Minibinder mutations against a Bacillota acyltransferase

The target is an acyltransferase from Bacillota, or possibly one domain of it. Its site is a run of strands and loops where exposed backbone and hydrophobic side chains lie beside several glutamates.

Target sequence: MEWNSKKTTKIVLKGNIELSEHVSIGQGSAIEVSAGAELFLGKGFNCTGNTTIIVKHKISFLENVLVSWNTLFMDSDSHTIYNGKGEILNEGRPIVIHKNVWIGCNTTVLKGVVIQEGCIVGANSVLNKKIEKERCVIVGNPGRVVKENIDWKYEVPLLEE

Starting binder, 63 residues: MKIKVHKDENGEVSVETEDNKIKAKAKRKDGRIMLSIYDAESITSEELNEILNAAFAAMKEQQ

In silico complex, binder last:
Amino acid sequence: MEWNSKKTTKIVLKGNIELSEHVSIGQGSAIEVSAGAELFLGKGFNCTGNTTIIVKHKISFLENVLVSWNTLFMDSDSHTIYNGKGEILNEGRPIVIHKNVWIGCNTTVLKGVVIQEGCIVGANSVLNKKIEKERCVIVGNPGRVVKENIDWKYEVPLLEE
Amino acid sequence: MKIKVHKDENGEVSVETEDNKIKAKAKRKDGRIMLSIYDAESITSEELNEILNAAFAAMKEQQ
Repeated sequence: MEWNSKKTTKIVLKGNIELSEHVSIGQGSAIEVSAGAELFLGKGFNCTGNTTIIVKHKISFLENVLVSWNTLFMDSDSHTIYNGKGEILNEGRPIVIHKNVWIGCNTTVLKGVVIQEGCIVGANSVLNKKIEKERCVIVGNPGRVVKENIDWKYEVPLLEE
Repeated sequence: MKIKVHKDENGEVSVETEDNKIKAKAKRKDGRIMLSIYDAESITSEELNEILNAAFAAMKEQQ
């Protein structure tokens, strides 16, 4: 018997997925939505494969978001951290990925991240906070803006001459 | 792959794979189309995508 967890997608849905048109989930993905939590997959949401989405509160992917392979989205650390006074340090926070965003492969998106319209997140990035600027390139761990005033398209780039 | 789509008298849509491995139910809440998926411990991406899009299409056609 062949075990192949990376080619199949695992679904644990105790909360809800709000549906839109033309959604595509790549192979080897995992989607977990806790009770009382919501996941919105906007029109044209596309992940290439091996994308893990763990929703304890709320994650929204707006229109035409492209997610490359081997990516992780978590709106909570899943376990509580306390300071020396017993105060919670790591409350969950919603994630919002605005329309026309391209998330590069091997990227981790943590609680409270908001990525504005038209942005590109470079491969191997770790995002842990809201990025205010639209139409920019975000790279690194932690993610930071490295280019502004960009546009991107699905078309394959021409070979450099 | 074949998918069975069934609409009930309450406007809810059930979607099942032909082999009954995957069952999903869609309903409308405050104008939003909401989906639950059952018994989907392991699903191919092709099956999942067909279920998601078939459920949406069937719910949209009721309006």

The binder's fourth strand pairs with the backbone of the target's I17 and L19, and its R32 forms salt bridges to the target's E18 and E38. A binder loop meets the target's T8 and T9, and the following helix covers the target from L19 to Q27.

All structures and changes in binding here are computed, not measured. Mutations are always in the binder, and each mutant is built on and compared with the reference, the best design so far.

M34→K with T44→S comes out behind in the prediction. The mutant has no reliable pose. In the reference, M34 lies against the target's N16 and E18, while T44 makes no lasting contact. Lysine might seem to suit a nearby glutamate, but it may replace methionine's nonpolar packing poorly.

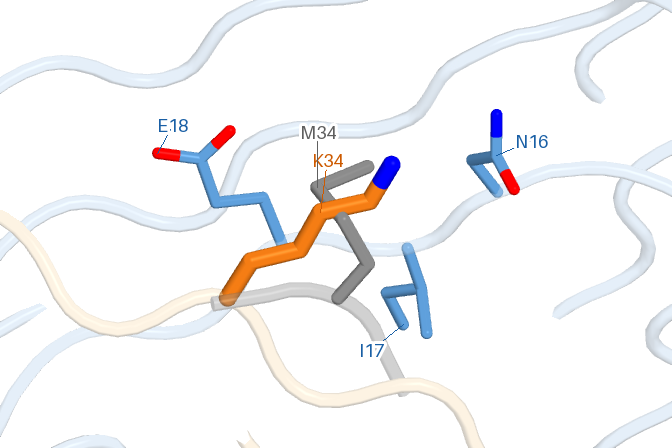
M34→K beside the target's N16, I17 and E18, with the old side chain gray, the new one orange and target residues blue. These views use one predicted model apiece and draw its polar contacts as dashes; a bond that most other predictions lack is treated as absent in the text.

S45→I with F56→R also falls behind, and its placement is uncertain. S45 sits against the target's G26 and Q27, and F56 covers the target's L19, S20 and E21. Branching may crowd the first spot, or a charge may be a poor substitute for the ring at the second.

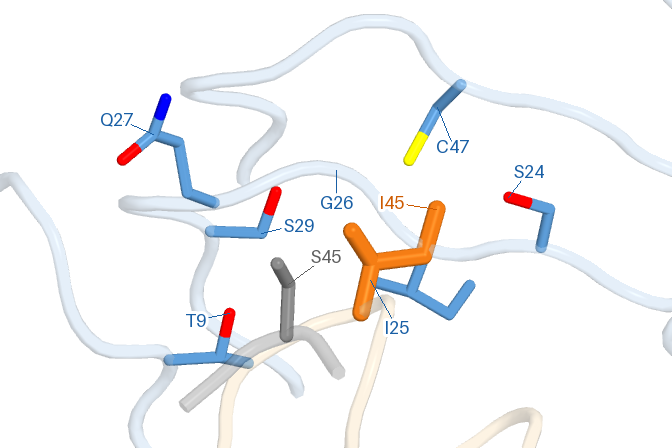
S45→I, overlaid on the reference pose, near the target's I25, G26 and Q27.

The prediction puts L35→F with S45→N behind. No dependable pose emerges. L35 normally bonds to the backbone of the target's I17 and rests on its L19, where a rigid ring could disturb strand pairing, although the helix mutation may contribute too.

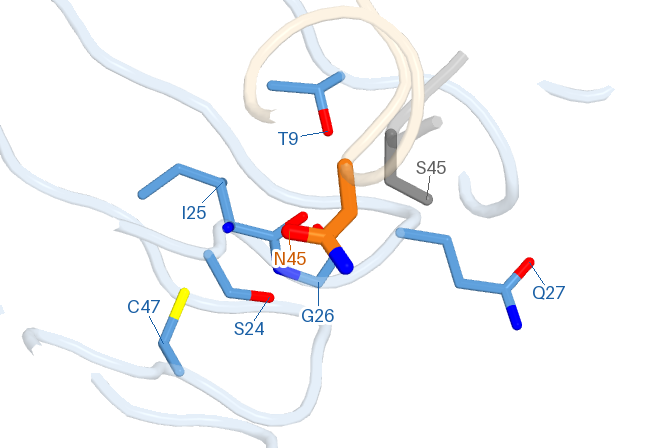
S45→N, overlaid on the reference pose, near the target's I25, G26 and Q27.

Y38→W with S45→V comes out behind. Y38 has no stable contact to lose, whereas S45 touches the target's G26 and Q27. That casts some suspicion on valine, but the model cannot place this mutant well enough to say.

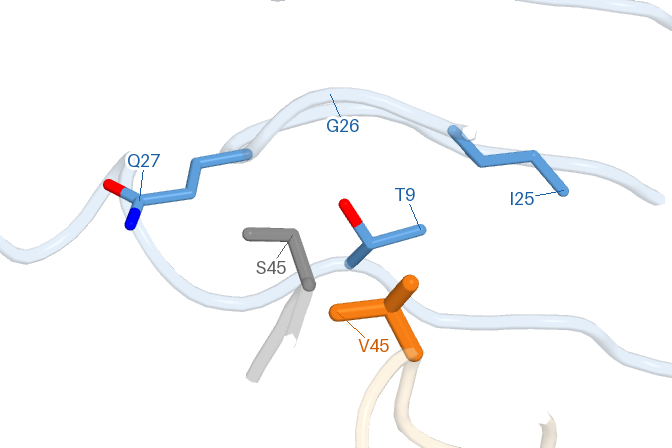
S45→V with the target's T9, I25, G26 and Q27.

Combining M34→K and L35→F leaves the design behind in the prediction, again without a trustworthy pose. These strand neighbours both pack against the target's N16 to L19 stretch, so new charge and bulk may unsettle the pairing.

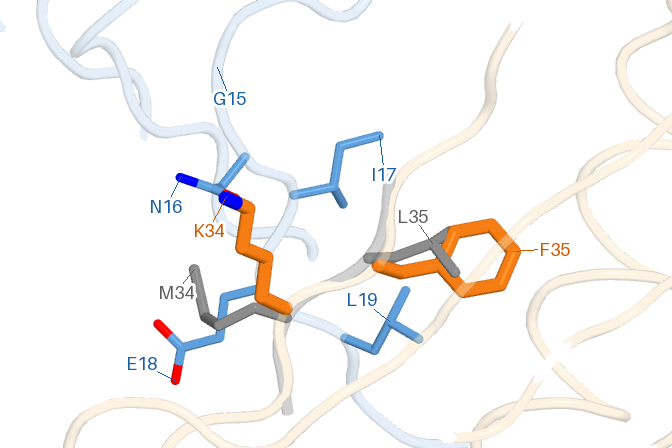
L35→F and M34→K, overlaid on the reference pose, along the target's G15 to L19.

I43→T with F56→Y comes out about level. Threonine keeps the backbone hydrogen bond to the target's T9 but loses the packing there, and tyrosine covers the same target residues as phenylalanine. The binder's M34 and S42 gain packing, while its K60 loses a salt bridge to the target's E21. The starting design remains the reference.

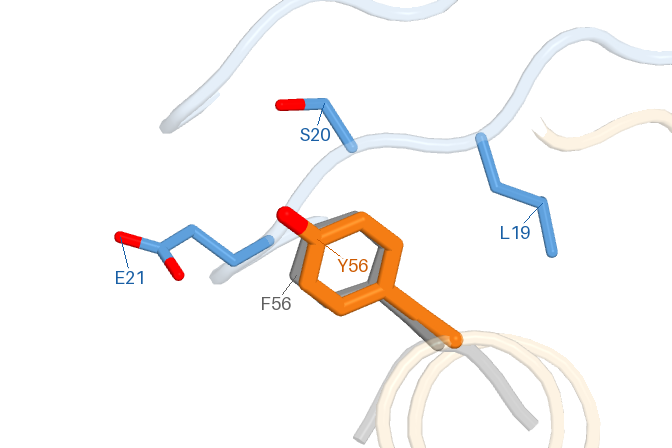
F56→Y against the target's L19, S20 and E21.

I37→W with E41→W comes out ahead in the prediction. I37 packs on the target's L13, and W37 extends that contact to I11. E41 only grazes the target's K10, whereas W41 makes a backbone hydrogen bond with its I11. Wider hydrophobic cover and added backbone bonding plausibly outweigh the packing lost at the binder's I43. Both mutations enter the reference.

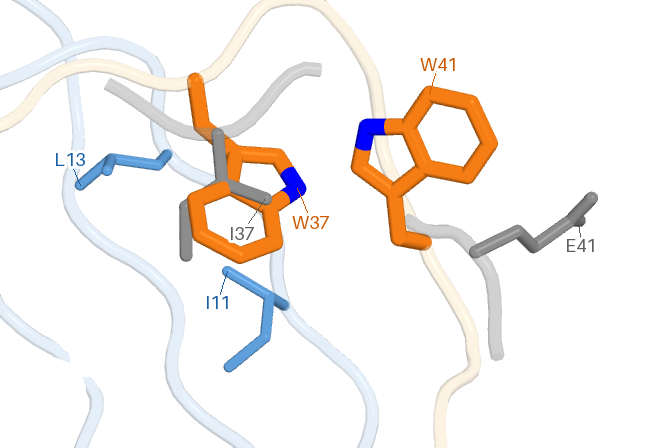
I37→W and E41→W by the target's I11 and L13.

With I33→P and T44→S, the prediction moves ahead again. Proline keeps the packing and backbone hydrogen bond with the target's L19; lacking an amide hydrogen, it must be the acceptor. S44, like T44, only brushes the target's T8, and the binder's L52 loses contact with the target's L19. The contacts do not explain the gain. Both mutations are kept.

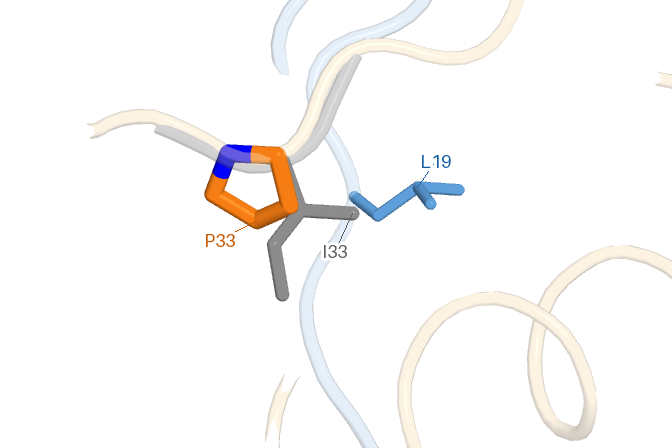
I33→P beside the target's L19.

Y38→W with I43→V comes out ahead. Unlike the tyrosine, W38 packs on the target's I11 and L13, and V43 retains the backbone bond to its T9. W37 is left only skimming the target's L13, and W41 loses its backbone bond. The new ring may suit this hydrophobic patch, and its earlier setback may reflect S45→V or the different background. This mutant becomes the reference.

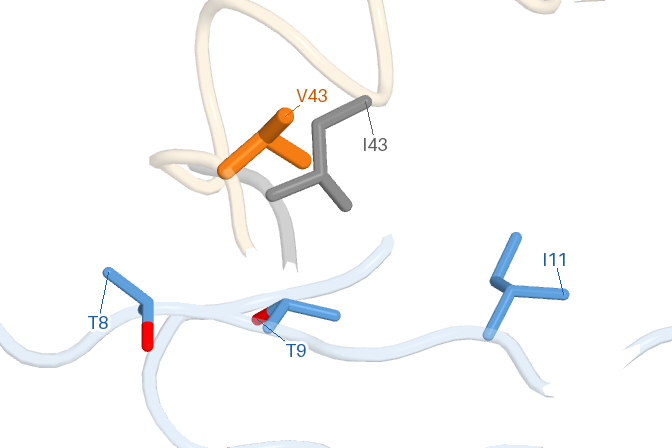
I43→V near the target's T8, T9 and I11.

M34→K with L48→F lands far behind in the prediction, with no credible pose. M34 now spans the target's N16, I17, E18 and E38, and L48 nestles among its T9, I11 and I25. Charge at the first position or crowding at the second could be responsible.

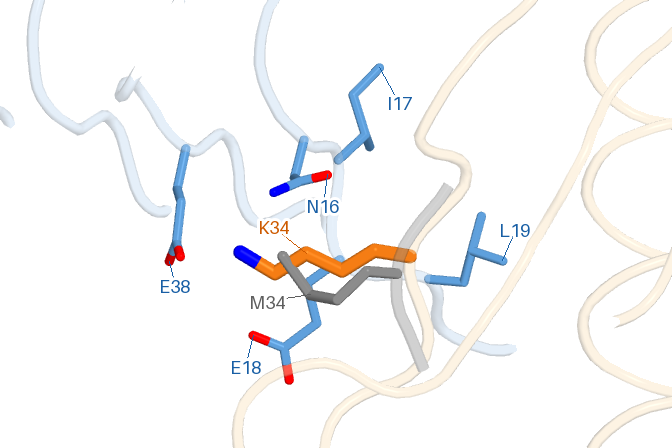
M34→K, overlaid on the reference pose, by the target's N16 to L19 and E38.

W37→V with D39→K comes out far behind. Valine actually packs on the target's L13, which W37 hardly reaches, and neither residue at 39 holds a contact. The binder's M34 loses its packing on the target's I17, but the contacts scarcely account for so large a drop.

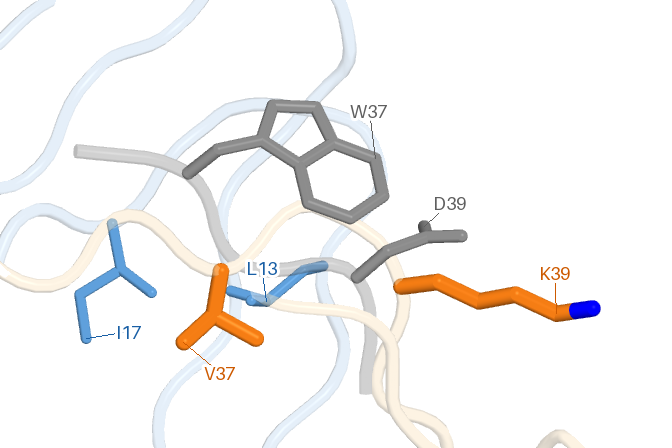
W37→V and D39→K near the target's L13 and I17, with the old binder overlaid on the new pose.

R28→Y with S45→Q moves ahead in the prediction. Position 28 has no lasting target contact either way. Q45 packs on the target's I25 and G26 and hydrogen-bonds to the backbone of Q27, while the binder's N49 gains a bond to the target's S24. Glutamine's reach and polar tip seem to suit this loop, though its effect is not isolated. Both mutations are carried forward.

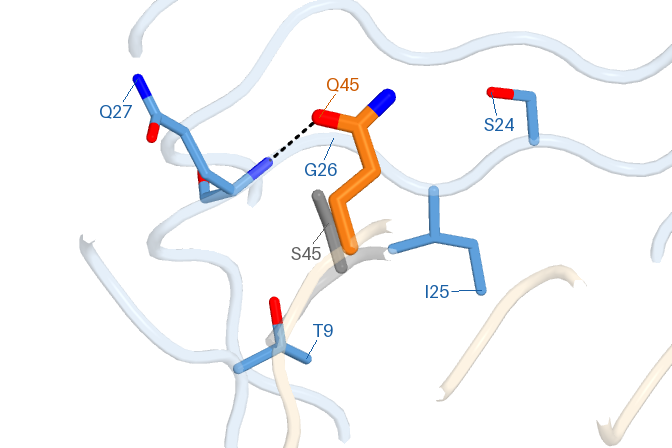
S45→Q by the target's T9 and S24 to Q27.

W37→V with S42→A falls far behind, and the binder shifts. V37 packs on the target's L13 and I17 and pairs with I17's backbone. Position 42 trades its hydrogen bond to the target's T8 for a backbone bond to I11. Salt bridges from the binder's K29 to the target's E38, and from R32 to the target's E18, are lost. W37 may help hold the strand in register.

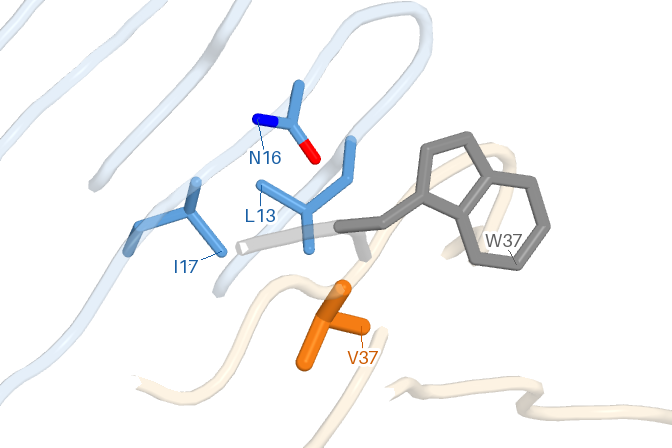
W37→V near the target's L13, N16 and I17, with the old binder overlaid on the new pose.

M34→K with L48→F, now on the updated reference, comes out far behind once more. The pose is again unresolved, so the gains elsewhere apparently cannot offset disturbing the packing around the target's E18 and I11.

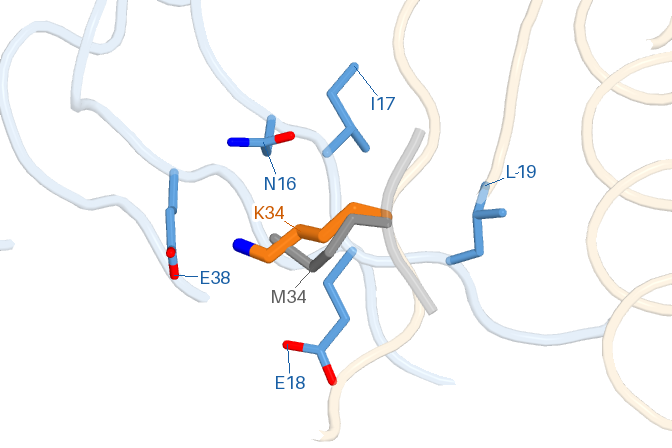
M34→K, overlaid on the reference pose, with the target's N16 to L19 and E38.

The prediction also places M34→L with L48→F far behind, with no settled pose. Keeping position 34 nonpolar does not rescue the pair. Phenylalanine may be too large among the target's T9, I11 and I25, or leucine may lack methionine's reach toward its E38.

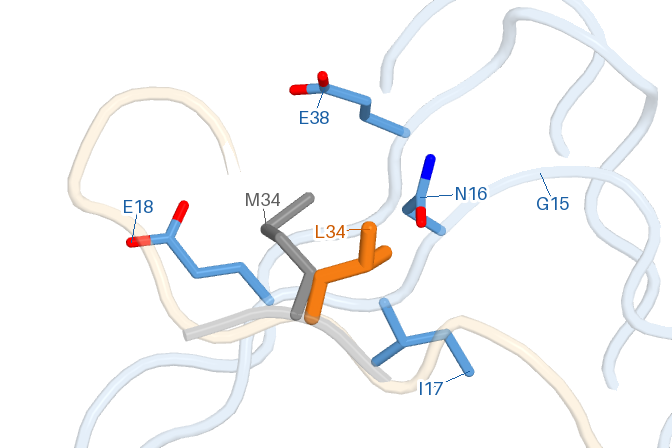
M34→L, overlaid on the reference pose, by the target's G15 to E18 and E38.

S36→V with W37→V ends up far behind and cannot be placed with confidence. S36 only skims the target's L13, G15 and N16, and W37 its L13. Such light contacts explain little, though the residues may shape how the strand sits.

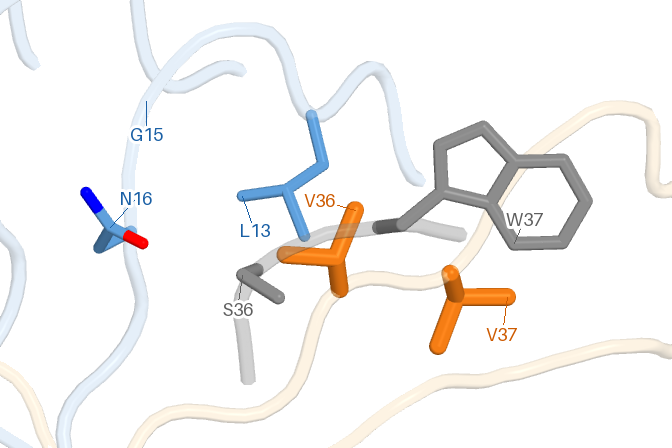
W37→V and S36→V, overlaid on the reference pose, near the target's L13, G15 and N16.

W37→V with Q45→V comes out far behind in the prediction. The binder slides, with V37 again pairing with the target's I17 and R32 leaving the target's E18. V45 packs on the target's T9 and I25 but cannot make glutamine's side-chain bond to its Q27. The recurring shift points toward W37→V as the cause.

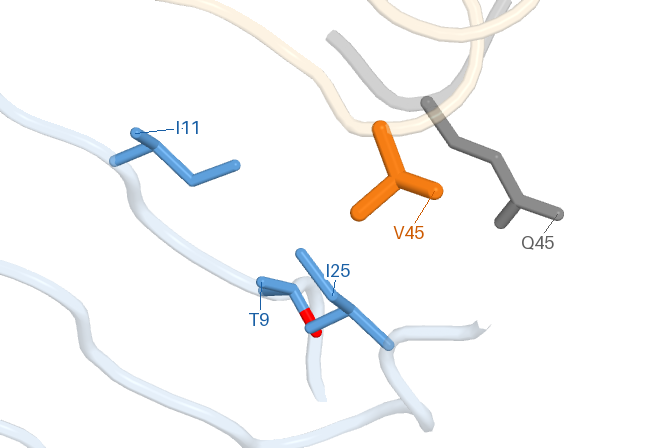
Q45→V near the target's T9, I11 and I25, with the old binder overlaid on the new pose.

K29→V with S42→A comes out roughly even, so the reference stays. Position 29 gives up its salt bridge to the target's E38, and A42 replaces the hydrogen bond to the target's T8 with packing on T8 and K10. Both polar contacts appear dispensable, which further implicates W37→V in the earlier loss with S42→A.

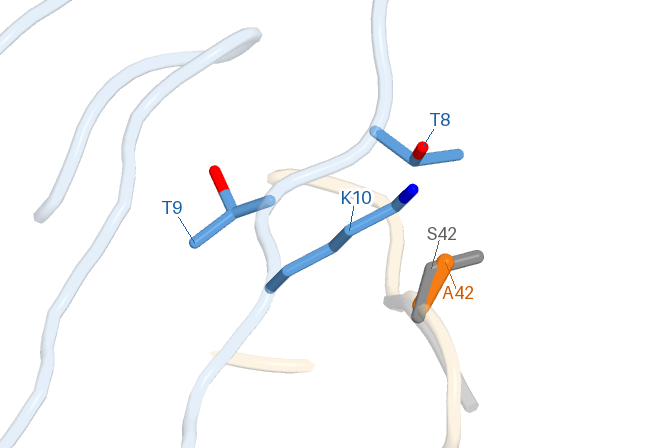
S42→A beside the target's T8, T9 and K10.

The best design carries R28→Y, I33→P, I37→W, Y38→W, E41→W, I43→V, T44→S and S45→Q. It comes out far ahead of the start in the prediction, with a confidently modelled interface.

Best design: MKIKVHKDENGEVSVETEDNKIKAKAKYKDGRPMLSWWDAWSVSQEELNEILNAAFAAMKEQQ

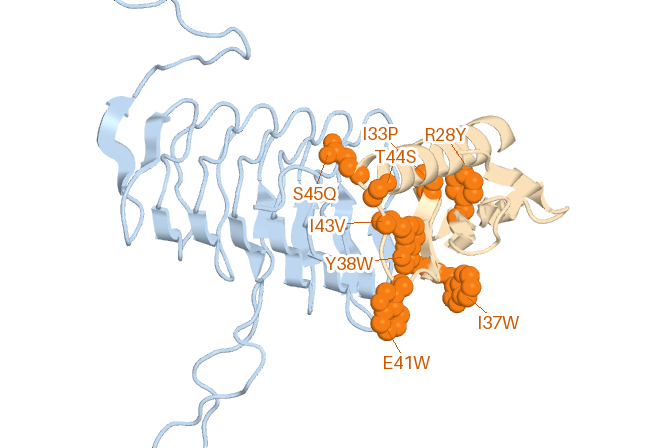
The final complex, with the target pale blue, the binder pale orange and side chains that differ from the start as orange spheres.

The predictions favor a binder that pairs its backbone with the target's L19, I17 and T9 through positions 33, 35 and 43, with R32 bridging to the target's E18 and E38. They favor flexible, nonpolar methionine at 34, leucine at 35 and 48, and tryptophan at 38 over the target's I11 and L13. Tryptophan at 37 appears important despite its light contact. On the binder's helix, long, polar Q45 joins N49 and N53 in hydrogen-bonding to the target's loop backbone, and an aromatic ring at 56 covers the target's L19 to E21.

Binder positions 29 and 42 look more forgiving. The predictions disfavor lysine at 34, phenylalanine at 35 or 48, valine at 37 and beta-branched residues at 45, though each was tested only alongside another mutation.